Biochemist: The target is the BYS1 domain protein from Lindgomycetaceae, possibly just one domain of it, and the binder is a 65-residue minibinder.
Target: MRLVAAISAIVAFSLASTAHAAFASVVNQCDTSVWITSTDSKTGPTTQIASTGIWSEALHFDPKTGIAITITTTKDGLWTAASTITYSYTINQASNLVYYDLDMKYGLNAAWTKGQLLVTTPYANCSSISWLHGVPPLDDRTQACQITDILLTLCAPE
Starting binder: MSRRERLRRAAELFRRAMSRMERFTIQPLPEDPDRALVTLYPRDGSPPEEFEFDAEELAYLRAVR

This is the structural model for those sequences.
């Protein structure tokens, strides 16, 4: 079995322990590294994720703001206005819902144009978000699902 | 200790760490592309826990979850 296939199999939410935490995850299927930062009322650390790599955090709530996972093509991208994907969520425990959204600032980078930017959940009745070749559809909007894993795949196959 | 026994023990440690984590990463090692580094960041701020697995070992972890 190739390492790439083994890493992808773990992305299928197979790392879930008997603890039932749900995760927001990013899979980098692009050919280059990306840099990922999670921001709530505080900015978290920026992590470089190589091609085929995975970044994941447990879903959490911030009473002041939604959670923004930003993805750039360069290490200093957040400071230099590089093309930035913003993969956002917020949870409402009372209604047992997670809301998720995809946005882009500072223009489309060629790195994002291979395949699609794809947000999925394990539940078929919850909507995915698909940006073919990195371009938002005309009807782009925030989606909702029961609290569950949400997965953004960068450069996902069409 | 056999490779299988080492993997079982590593898997047990990995599963325990997963229950305490707030963030994790998995990515290929730059100097050994046939292995991946898994880094777990515990919720309580403890130092990250690192595990190195090859493809067979990662498949085992998926199968025993």
């Amino acid at each position: 079995m190739r390492l790439v296939a083994a890493i992808s199999a773990i992305v299928a939410f197979s790392l879930a322990s008997t603890a039932h935490a749900a995760f927001a995850s990013v899979v980098n299927q692009c050919d280059t590294s990306v840099w990922i930062t999670s921001t709530d009322s505080k900015t978290g650390p920026t992590t470089q994720i190589a091609s085929t790599g995975i970044w994941s955090e447990a879903l959490h709530f911030d009473p002041k703001t939604g959670i923004a996972i930003t993805i750039t093509t360069t290490k200093d991208g957040l400071w230099t206005a590089a093309s930035t994907i913003t993969y956002s969520y917020t949870i409402n425990q009372a209604s047992n819902l997670v809301y998720y959204d995809l946005d882009m600032k500072y223009g489309l980078n060629a790195a994002w144009t291979k395949g699609q930017l794809l947000v999925t959940t394990p539940y078929a009745n919850c909507s995915s978000i698909s940006w073919l070749h990195g371009v938002p559809p005309l009807d782009d909007r925030t989606q909702a699902c029961q609290i569950t894993d949400i997965l953004l795949t960068l450069c996902a196959p069409e | 200790m056999s490779r299988r026994e080492r993997l079982r023990r590593a898997a047990e440690l990995f599963r325990r760490a997963m229950s305490r984590m707030e963030r994790f990463t998995i990515q290929p090692l730059p100097e050994d592309p046939d292995r991946a580094l898994v880094t777990l960041y515990p919720r309580d701020g403890s130092p990250p826990e690192e595990f190195e697995f090859d493809a067979e070992e990662l498949a085992y972890l998926r199968a025993v979850r």
Where do the two meet?

Structural biologist: Mostly on a greasy face of the target, made by a helix with Leu3, Ala6, Ile7 and Ile10 and a strand running from Ile54 to Ala58. The binder lays its first strand along that strand: the backbones of binder Glu22, Phe24 and Ile26 hydrogen-bond with those of target Ala58, Ser56 and Ile54. The binder's second helix, residues 55 to 62, covers the target's helix. Structures and changes in binding alike are computed here, not measured in the lab, so whether any design really binds is unknown.

Biochemist: Take I26Y, L58V and R62I together. Ile26 is in the strand; Leu58 and Arg62 are on the second helix.

Structural biologist: This design is predicted to weaken binding, so the starting binder remains the working design. Ile26 sat against target Ile7, Ile10 and Ile54; Tyr26 keeps only Ile54, along with its backbone hydrogen bond. Val58 loses Leu58's contacts with Ala6 and Ile10, and Ile62 loses Arg62's hydrogen bond to the backbone of Ala9. The binder also settles differently on the target. Tyrosine's bulk and polar hydroxyl may suit the isoleucine pocket poorly, but the three mutations can't be separated.

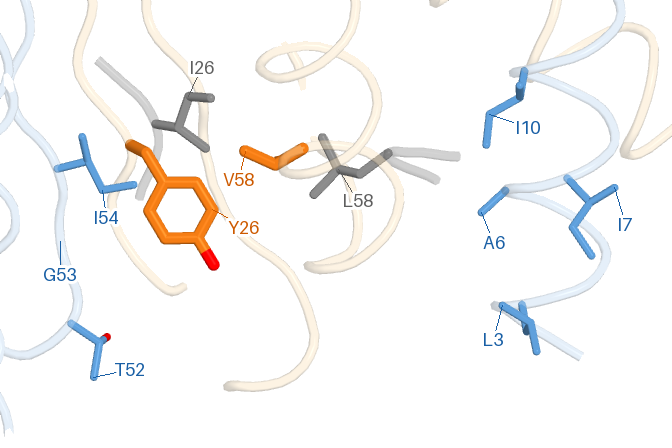
Close-up of I26Y and L58V near target Leu3, Ile7, Ile10 and Ile54, with the old side chains gray, the new ones orange and the target's residues blue. The close-ups each come from a single predicted structure, whose polar contacts are dashed; the text goes by what most predictions agree on, which may be fewer bonds.

Biochemist: Next, S19E on the first helix with A55Q at the start of the second.

Structural biologist: Predicted binding is about level, and neither mutation is carried forward. Residue 19 only grazes the target, whether as Ser or Glu. Ala55 rested on target Met1, while Gln55 reaches Ile7. Elsewhere Ile26 loses Ile7 and Ile10, but Leu58 gains Val11 and Arg62 gains Ile10. Those gains and losses may roughly cancel.

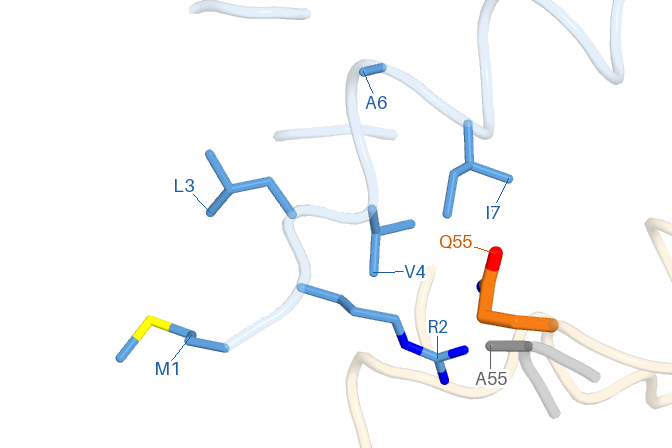
Close-up of A55Q beside target Met1, Leu3, Ala6 and Ile7.

Biochemist: And E22D, F24M and A55M? The first two are strand neighbours of Ile26.

Structural biologist: No real change is predicted, so the working design stands. Asp22 keeps the backbone hydrogen bond with target Ala58. Met24 keeps its own with Ser56 and still touches that residue, but gives up Phe23. Met55 swaps Met1 for Ala6. Methionine is greasy like phenylalanine, which may be why position 24 tolerates it here.

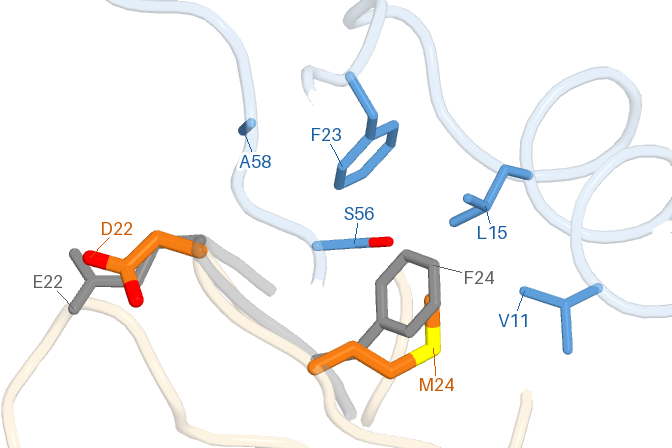
Close-up of F24M and E22D beside target Phe23, Ser56 and Ala58.

Biochemist: Then Q27N, at the end of the binding strand, with L61I and R62A on the second helix.

Structural biologist: This one is predicted to strengthen binding, and all three mutations go into the working design. Asn27 keeps the side-chain hydrogen bonds to the backbones of target Gln48 and Ala50, though it drops Gln27's contact with Ile49. Ile61 touches Ile10, where Leu61 had no lasting contact. Ala62 gives up Arg62's hydrogen bond but lies against Ala9 and Ile10. Binder Phe24 also gains Ile10, and Met18 gains Phe23. A small, greasy alanine may simply fit this helix better than a long, charged arginine, though the credit belongs to the trio.

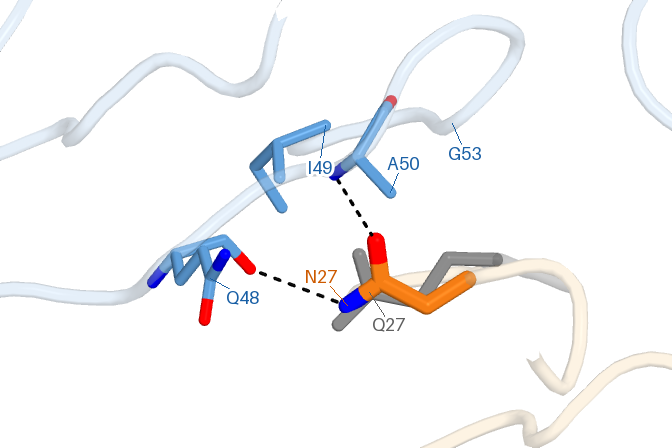
Close-up of Q27N beside target Gln48, Ile49 and Ala50.

Biochemist: From that new starting point, what of N27Y, P28L and D34L?

Structural biologist: Predicted binding drops sharply, and none of them is kept. Tyr27 loses both of Asn27's hydrogen bonds and only rests on target Ala50. Leu28 trades Ala50 for Val4 and Thr52, and residue 34, in a loop, grazes the target either way. The binder shifts, and Ile26 comes away from Ile7 and Ile10. Losing asparagine's amide probably hurts, but the mutations came together.

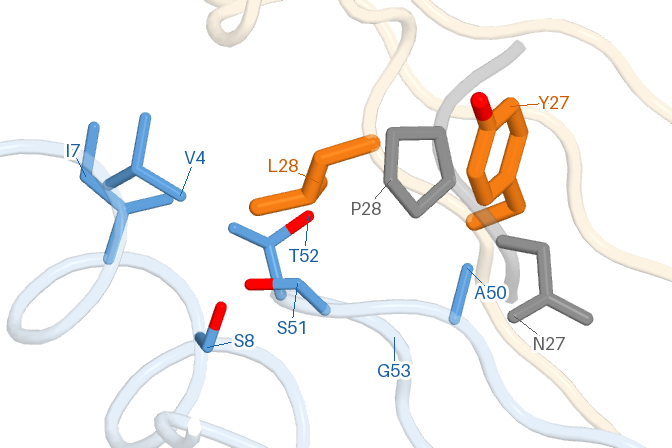
Close-up of P28L and N27Y beside target Val4, Ala50 and Thr52.

Biochemist: How about R35K in the second strand, paired with A55M?

Structural biologist: It ranks lower in predicted binding, so the working design is unchanged. Arg35 only brushed target Leu3, and Lys35 has no lasting contact. Met55 keeps Leu3 and adds Val4, yet the binder moves: Phe24 and Ile26 lose Ile10, and Leu58 loses Ala6. The larger side chain at 55 may be pushing the helix out of place.

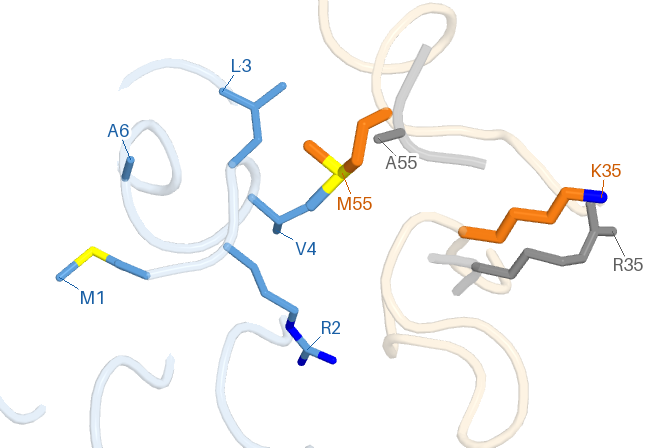
Close-up of A55M and R35K beside target Met1, Leu3 and Val4.

Biochemist: M18L on the first helix, with A62P on the second?

Structural biologist: The prediction is weaker binding, and neither is adopted. Leu18 still touches target Phe23 and adds His20. Pro62 keeps Ala9 but exchanges Ile10 for Phe13. Proline generally disrupts helices, which is a likely problem at position 62, though M18L isn't tested alone.

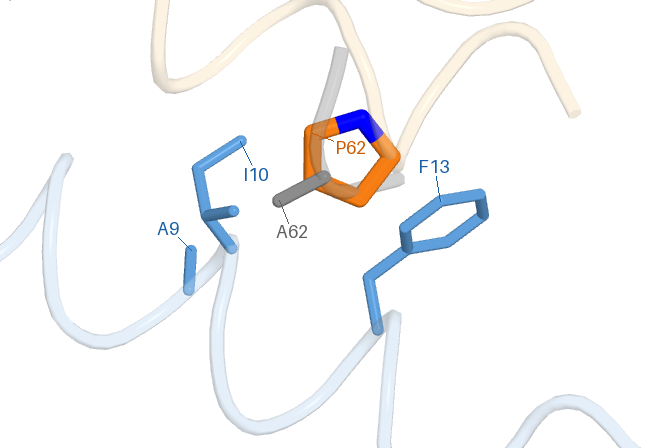
Close-up of A62P beside target Ala9, Ile10 and Phe13.

Biochemist: Back to the strand, with F24H and T25I side by side.

Structural biologist: Binding is predicted to weaken greatly, so Phe24 and Thr25 stay. Phe24 lies against target Ile10, Phe23, Ile54 and Ser56. His24 keeps Phe23 and Ser56, and adds a hydrogen bond to Ser56, but loses both isoleucines. Ile25 holds Ile49 and Trp55 and gains Thr47. Histidine is more polar than phenylalanine, a plausible reason for the drop among such greasy neighbours.

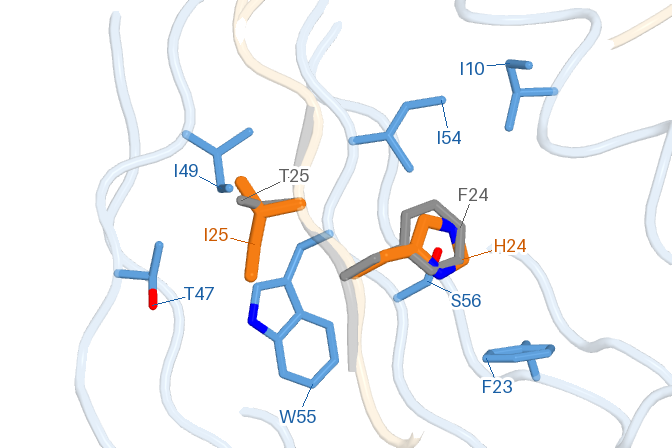
Close-up of F24H and T25I beside target Ile10, Phe23, Ile54 and Trp55.

Biochemist: R23F, A55L and I61Y cover both the strand and the second helix. What happens?

Structural biologist: The design ranks lower in predicted binding and is set aside. Phe23 keeps Arg23's contacts with target Pro45, Trp55 and Glu57 and adds Thr47, but it lacks the positive charge that may suit Glu57. Leu55 loses Leu3, and Tyr61 leaves Ile10 for Leu15. The binder shifts, and Glu22's backbone hydrogen bond with Ala58 is lost. No single mutation can be blamed.

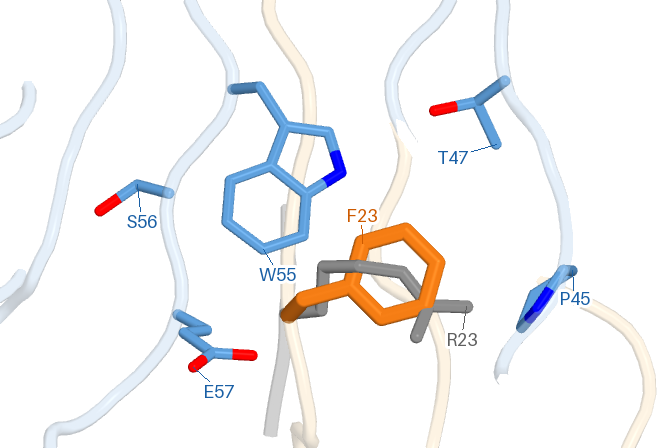
Close-up of R23F beside target Pro45, Thr47, Trp55 and Glu57.

Biochemist: What about F24E with A55N?

Structural biologist: A large loss of binding is predicted, and the working design stays put. Glu24 keeps the backbone hydrogen bond with target Ser56 and touches that residue, but loses Ile10, Phe23 and Ile54. Asn55 holds on to Leu3 as Ala55 did. A negative charge is likely unwelcome in this greasy patch.

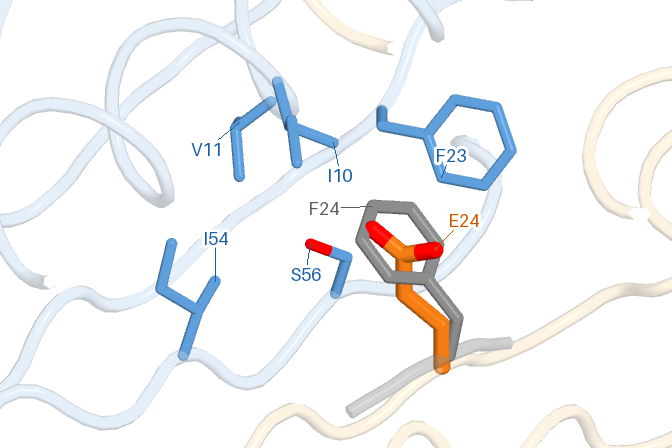
Close-up of F24E beside target Ile10, Phe23, Ile54 and Ser56.

Biochemist: And an uncharged relative, F24Q, with A55V?

Structural biologist: Again the predicted binding is far weaker, and nothing is carried over. Gln24 keeps the backbone hydrogen bond and adds another to target Ser56, yet all the greasy contacts of Phe24 are gone. Val55 keeps Leu3 and gains Arg2. Polarity alone, without charge, may be enough to spoil position 24, though A55V could contribute.

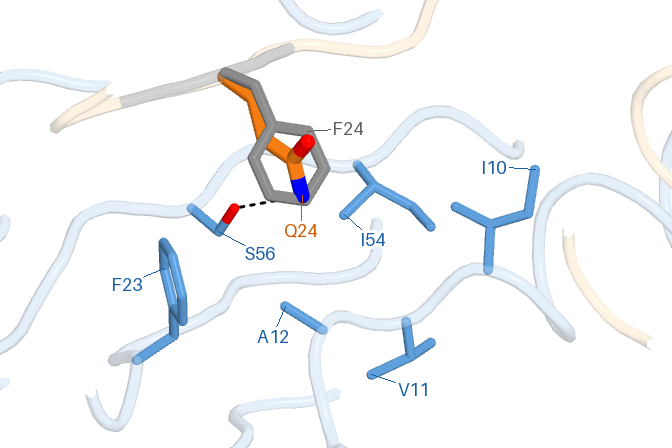
Close-up of F24Q beside target Ile10, Phe23, Ile54 and Ser56.

Biochemist: Now N27I, P28S and L58I.

Structural biologist: This design falls well below the working design in predicted binding. Ile27 cannot replace Asn27's side-chain hydrogen bonds to the backbones of target Gln48 and Ala50, which is the likeliest weakness. Ser28 swaps contact with Ala50 for a hydrogen bond to Thr52. Ile58 actually touches more of the target than Leu58 did, adding Leu3 and Ile7 to Ala6 and Ile10, so extra contacts there don't rescue the trio.

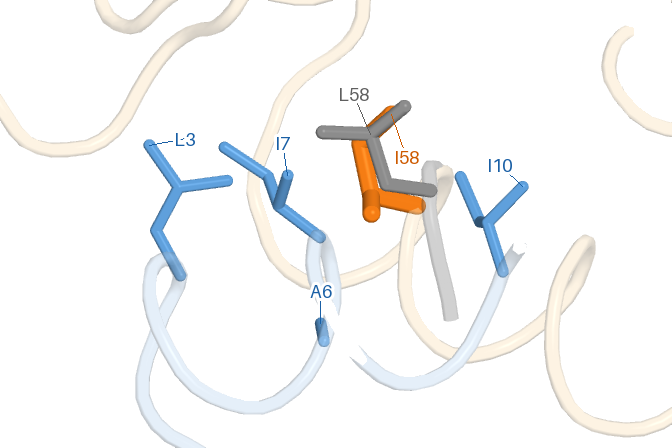
Close-up of L58I beside target Leu3, Ala6, Ile7 and Ile10.

Biochemist: F24W keeps an aromatic ring at position 24, and I61V trims the helix. How do they fare?

Structural biologist: They are predicted to weaken binding, so Phe24 and Ile61 remain. Trp24 keeps every contact Phe24 made, including the backbone hydrogen bond, and adds a hydrogen bond to target Ser56. Val61 still touches Ile10. The contacts don't explain the result.

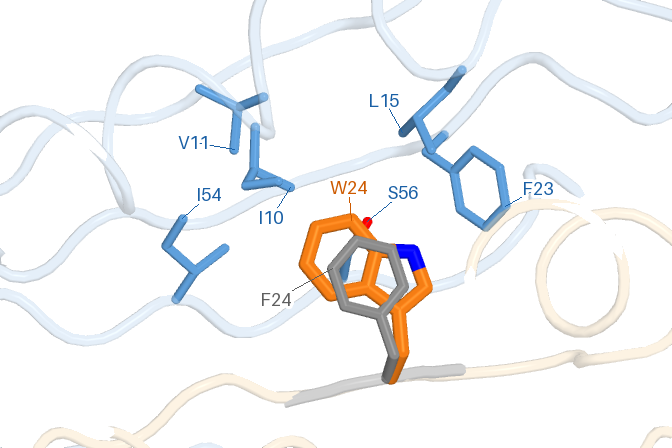
Close-up of F24W beside target Ile10, Phe23, Ile54 and Ser56.

Biochemist: R35Y, A55T and A59Y: two of those are on the second helix.

Structural biologist: Predicted binding is much weaker, and all three are dropped. Tyr35 grazes target Leu3 just as Arg35 did, and Thr55 keeps Leu3 while adding Arg2. Ala59 rested on Met1, but Tyr59 loses it and only skims Ala6. Tyrosine may be too bulky where alanine sat, although the trio leaves this unproven.

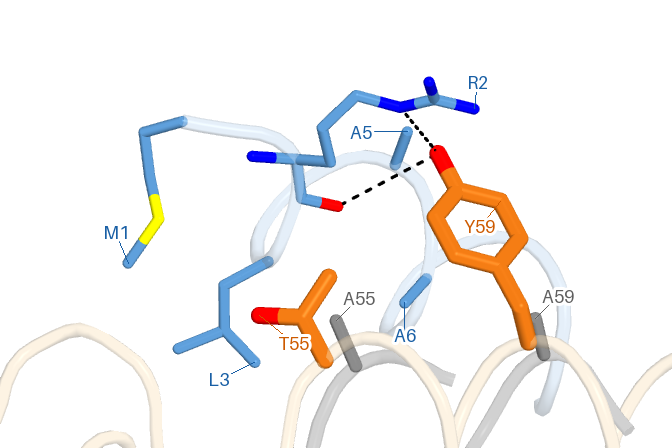
Close-up of A55T and A59Y beside target Met1, Arg2, Leu3 and Ala6.

Biochemist: D34L, R35M and A55M bring three greasy side chains at once. The result?

Structural biologist: It ranks lower in predicted binding, leaving the working design as it was. Leu34 and Met35 make no lasting contact, and Met55 trades target Leu3 for Val4. The binder moves: Ile26 loses Ile7 and Ile10, while Phe14, Phe24 and Ile61 turn to Leu15. Greasy side chains that find no partner probably add little.

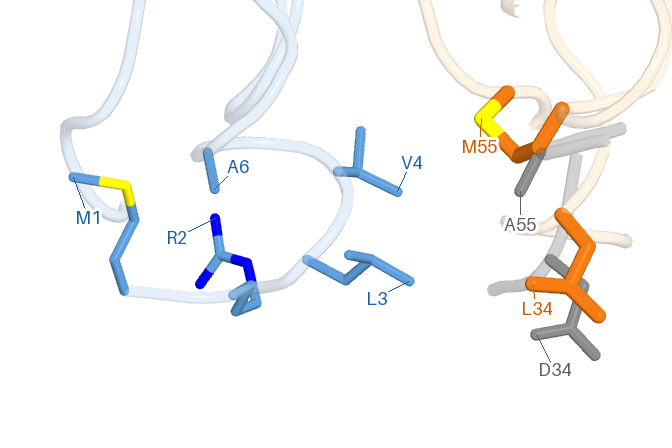
Close-up of A55M and D34L beside target Met1, Leu3 and Val4.

Biochemist: R23K keeps the positive charge at position 23. It comes with R35S.

Structural biologist: Weaker binding is predicted, and both arginines stay. Lys23 keeps target Trp55 and gains a hydrogen bond to Thr47, but loses Pro45 and Glu57. Ser35 only grazes Leu3, as before. Farther off, Phe24 and Ile61 lose Ile10, and Leu58 loses Ala6. Charge alone may not replace arginine's larger side chain.

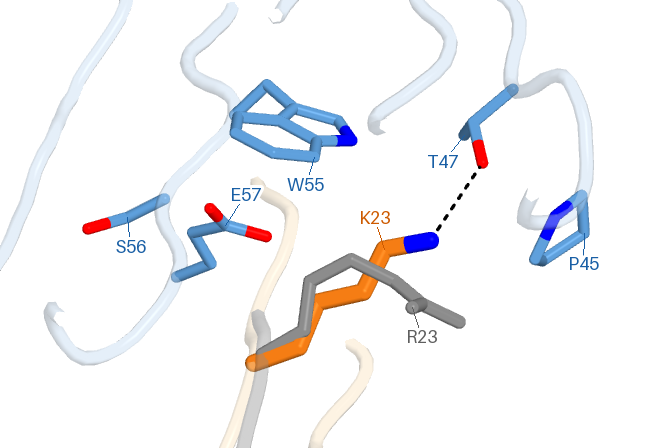
Close-up of R23K beside target Pro45, Thr47, Trp55 and Glu57.

Biochemist: Next come Y41W in the second strand and L58R in the helix.

Structural biologist: The model expects a large loss of binding, so neither goes forward. Tyr41 merely brushed target Thr47, and Trp41 has no lasting contact. Arg58 hydrogen-bonds to Thr52 but abandons Ala6 and Ile10. The binder shifts, and Ile26 and Phe24 lose Ile10 as well. A charged side chain is a likely misfit where leucine met greasy residues.

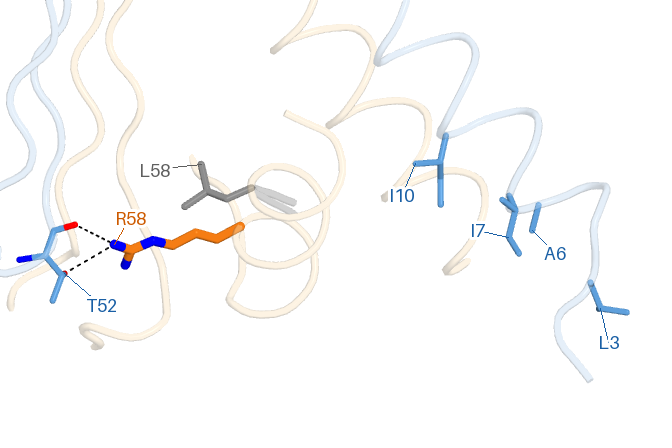
Close-up of L58R beside target Ala6, Ile7, Ile10 and Thr52.

Biochemist: S19E returns, now with F51Y in the third strand.

Structural biologist: This pair is predicted to strengthen binding, and both mutations join the working design. Neither residue has a lasting contact with the target, before or after, so the contacts don't explain the gain or show which mutation matters.

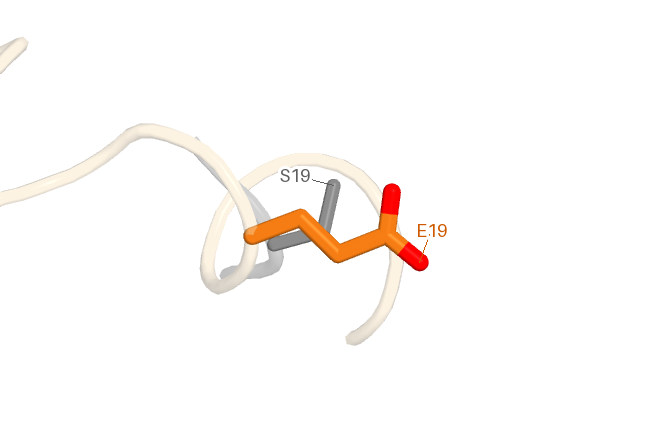
Close-up of S19E, with no target residue near enough to be drawn.

Biochemist: And I26H, Y41F and A55N on top of that?

Structural biologist: Predicted binding falls steeply, and the working design keeps its residues. His26 retains the backbone hydrogen bond and contact with target Ile54 but loses Ile7 and Ile10. Phe41 still only skims Thr47, and Asn55 loses Leu3. The binder shifts as well. Histidine's polarity probably suits this isoleucine pocket poorly, though it wasn't tested alone.

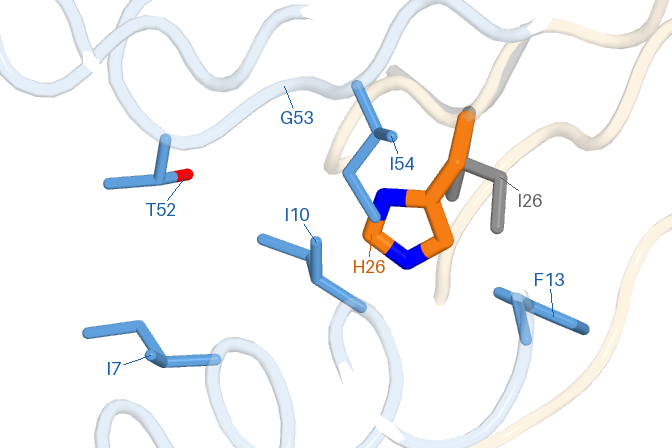
Close-up of I26H beside target Ile7, Ile10 and Ile54.

Biochemist: So which design ends up on top?

Structural biologist: The one carrying Q27N, L61I, R62A, S19E and F51Y. It ranks far higher than the starting binder in predicted binding, and the model is confident of its interface.
Final binder: MSRRERLRRAAELFRRAMERMERFTINPLPEDPDRALVTLYPRDGSPPEEYEFDAEELAYIAAVR

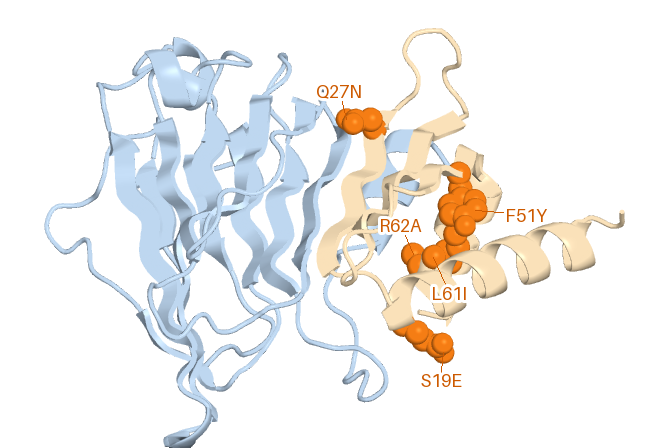
The whole final complex, target pale blue and binder pale orange, with the side chains that differ from the start as orange spheres.

Biochemist: What, then, does this target want from a binder?

Structural biologist: The predictions favor a greasy strand laid along target residues 54 to 58. Position 24 does best with phenylalanine. Methionine held level in the starting binder, tryptophan ranked lower despite keeping its contacts, and histidine, glutamate and glutamine all fell far. Position 26 favors isoleucine, against target Ile7, Ile10 and Ile54; tyrosine and histidine both lost the first two.

Biochemist: And the polar positions?

Structural biologist: Position 27 favors a side-chain amide that hydrogen-bonds to the backbones of Gln48 and Ala50. Asparagine is in the best design, while tyrosine and isoleucine came with large losses. At 23, arginine outranked the designs with phenylalanine or lysine, beside Trp55 and Glu57.

Biochemist: That leaves the second helix.

Structural biologist: There the predictions favor leucine at 58, isoleucine at 61, and small alanines at 59 and 62, facing the target's helix. Avoid charge at 58, bulk at 59 and proline at 62. Alanine at 55 is a safe choice: glutamine and methionine held level early on, but no replacement there came with a gain. Nearly all of this keeps some doubt, because every design changed at least two residues at once. And the gain that came with S19E and F51Y is a reminder that contacts don't account for everything.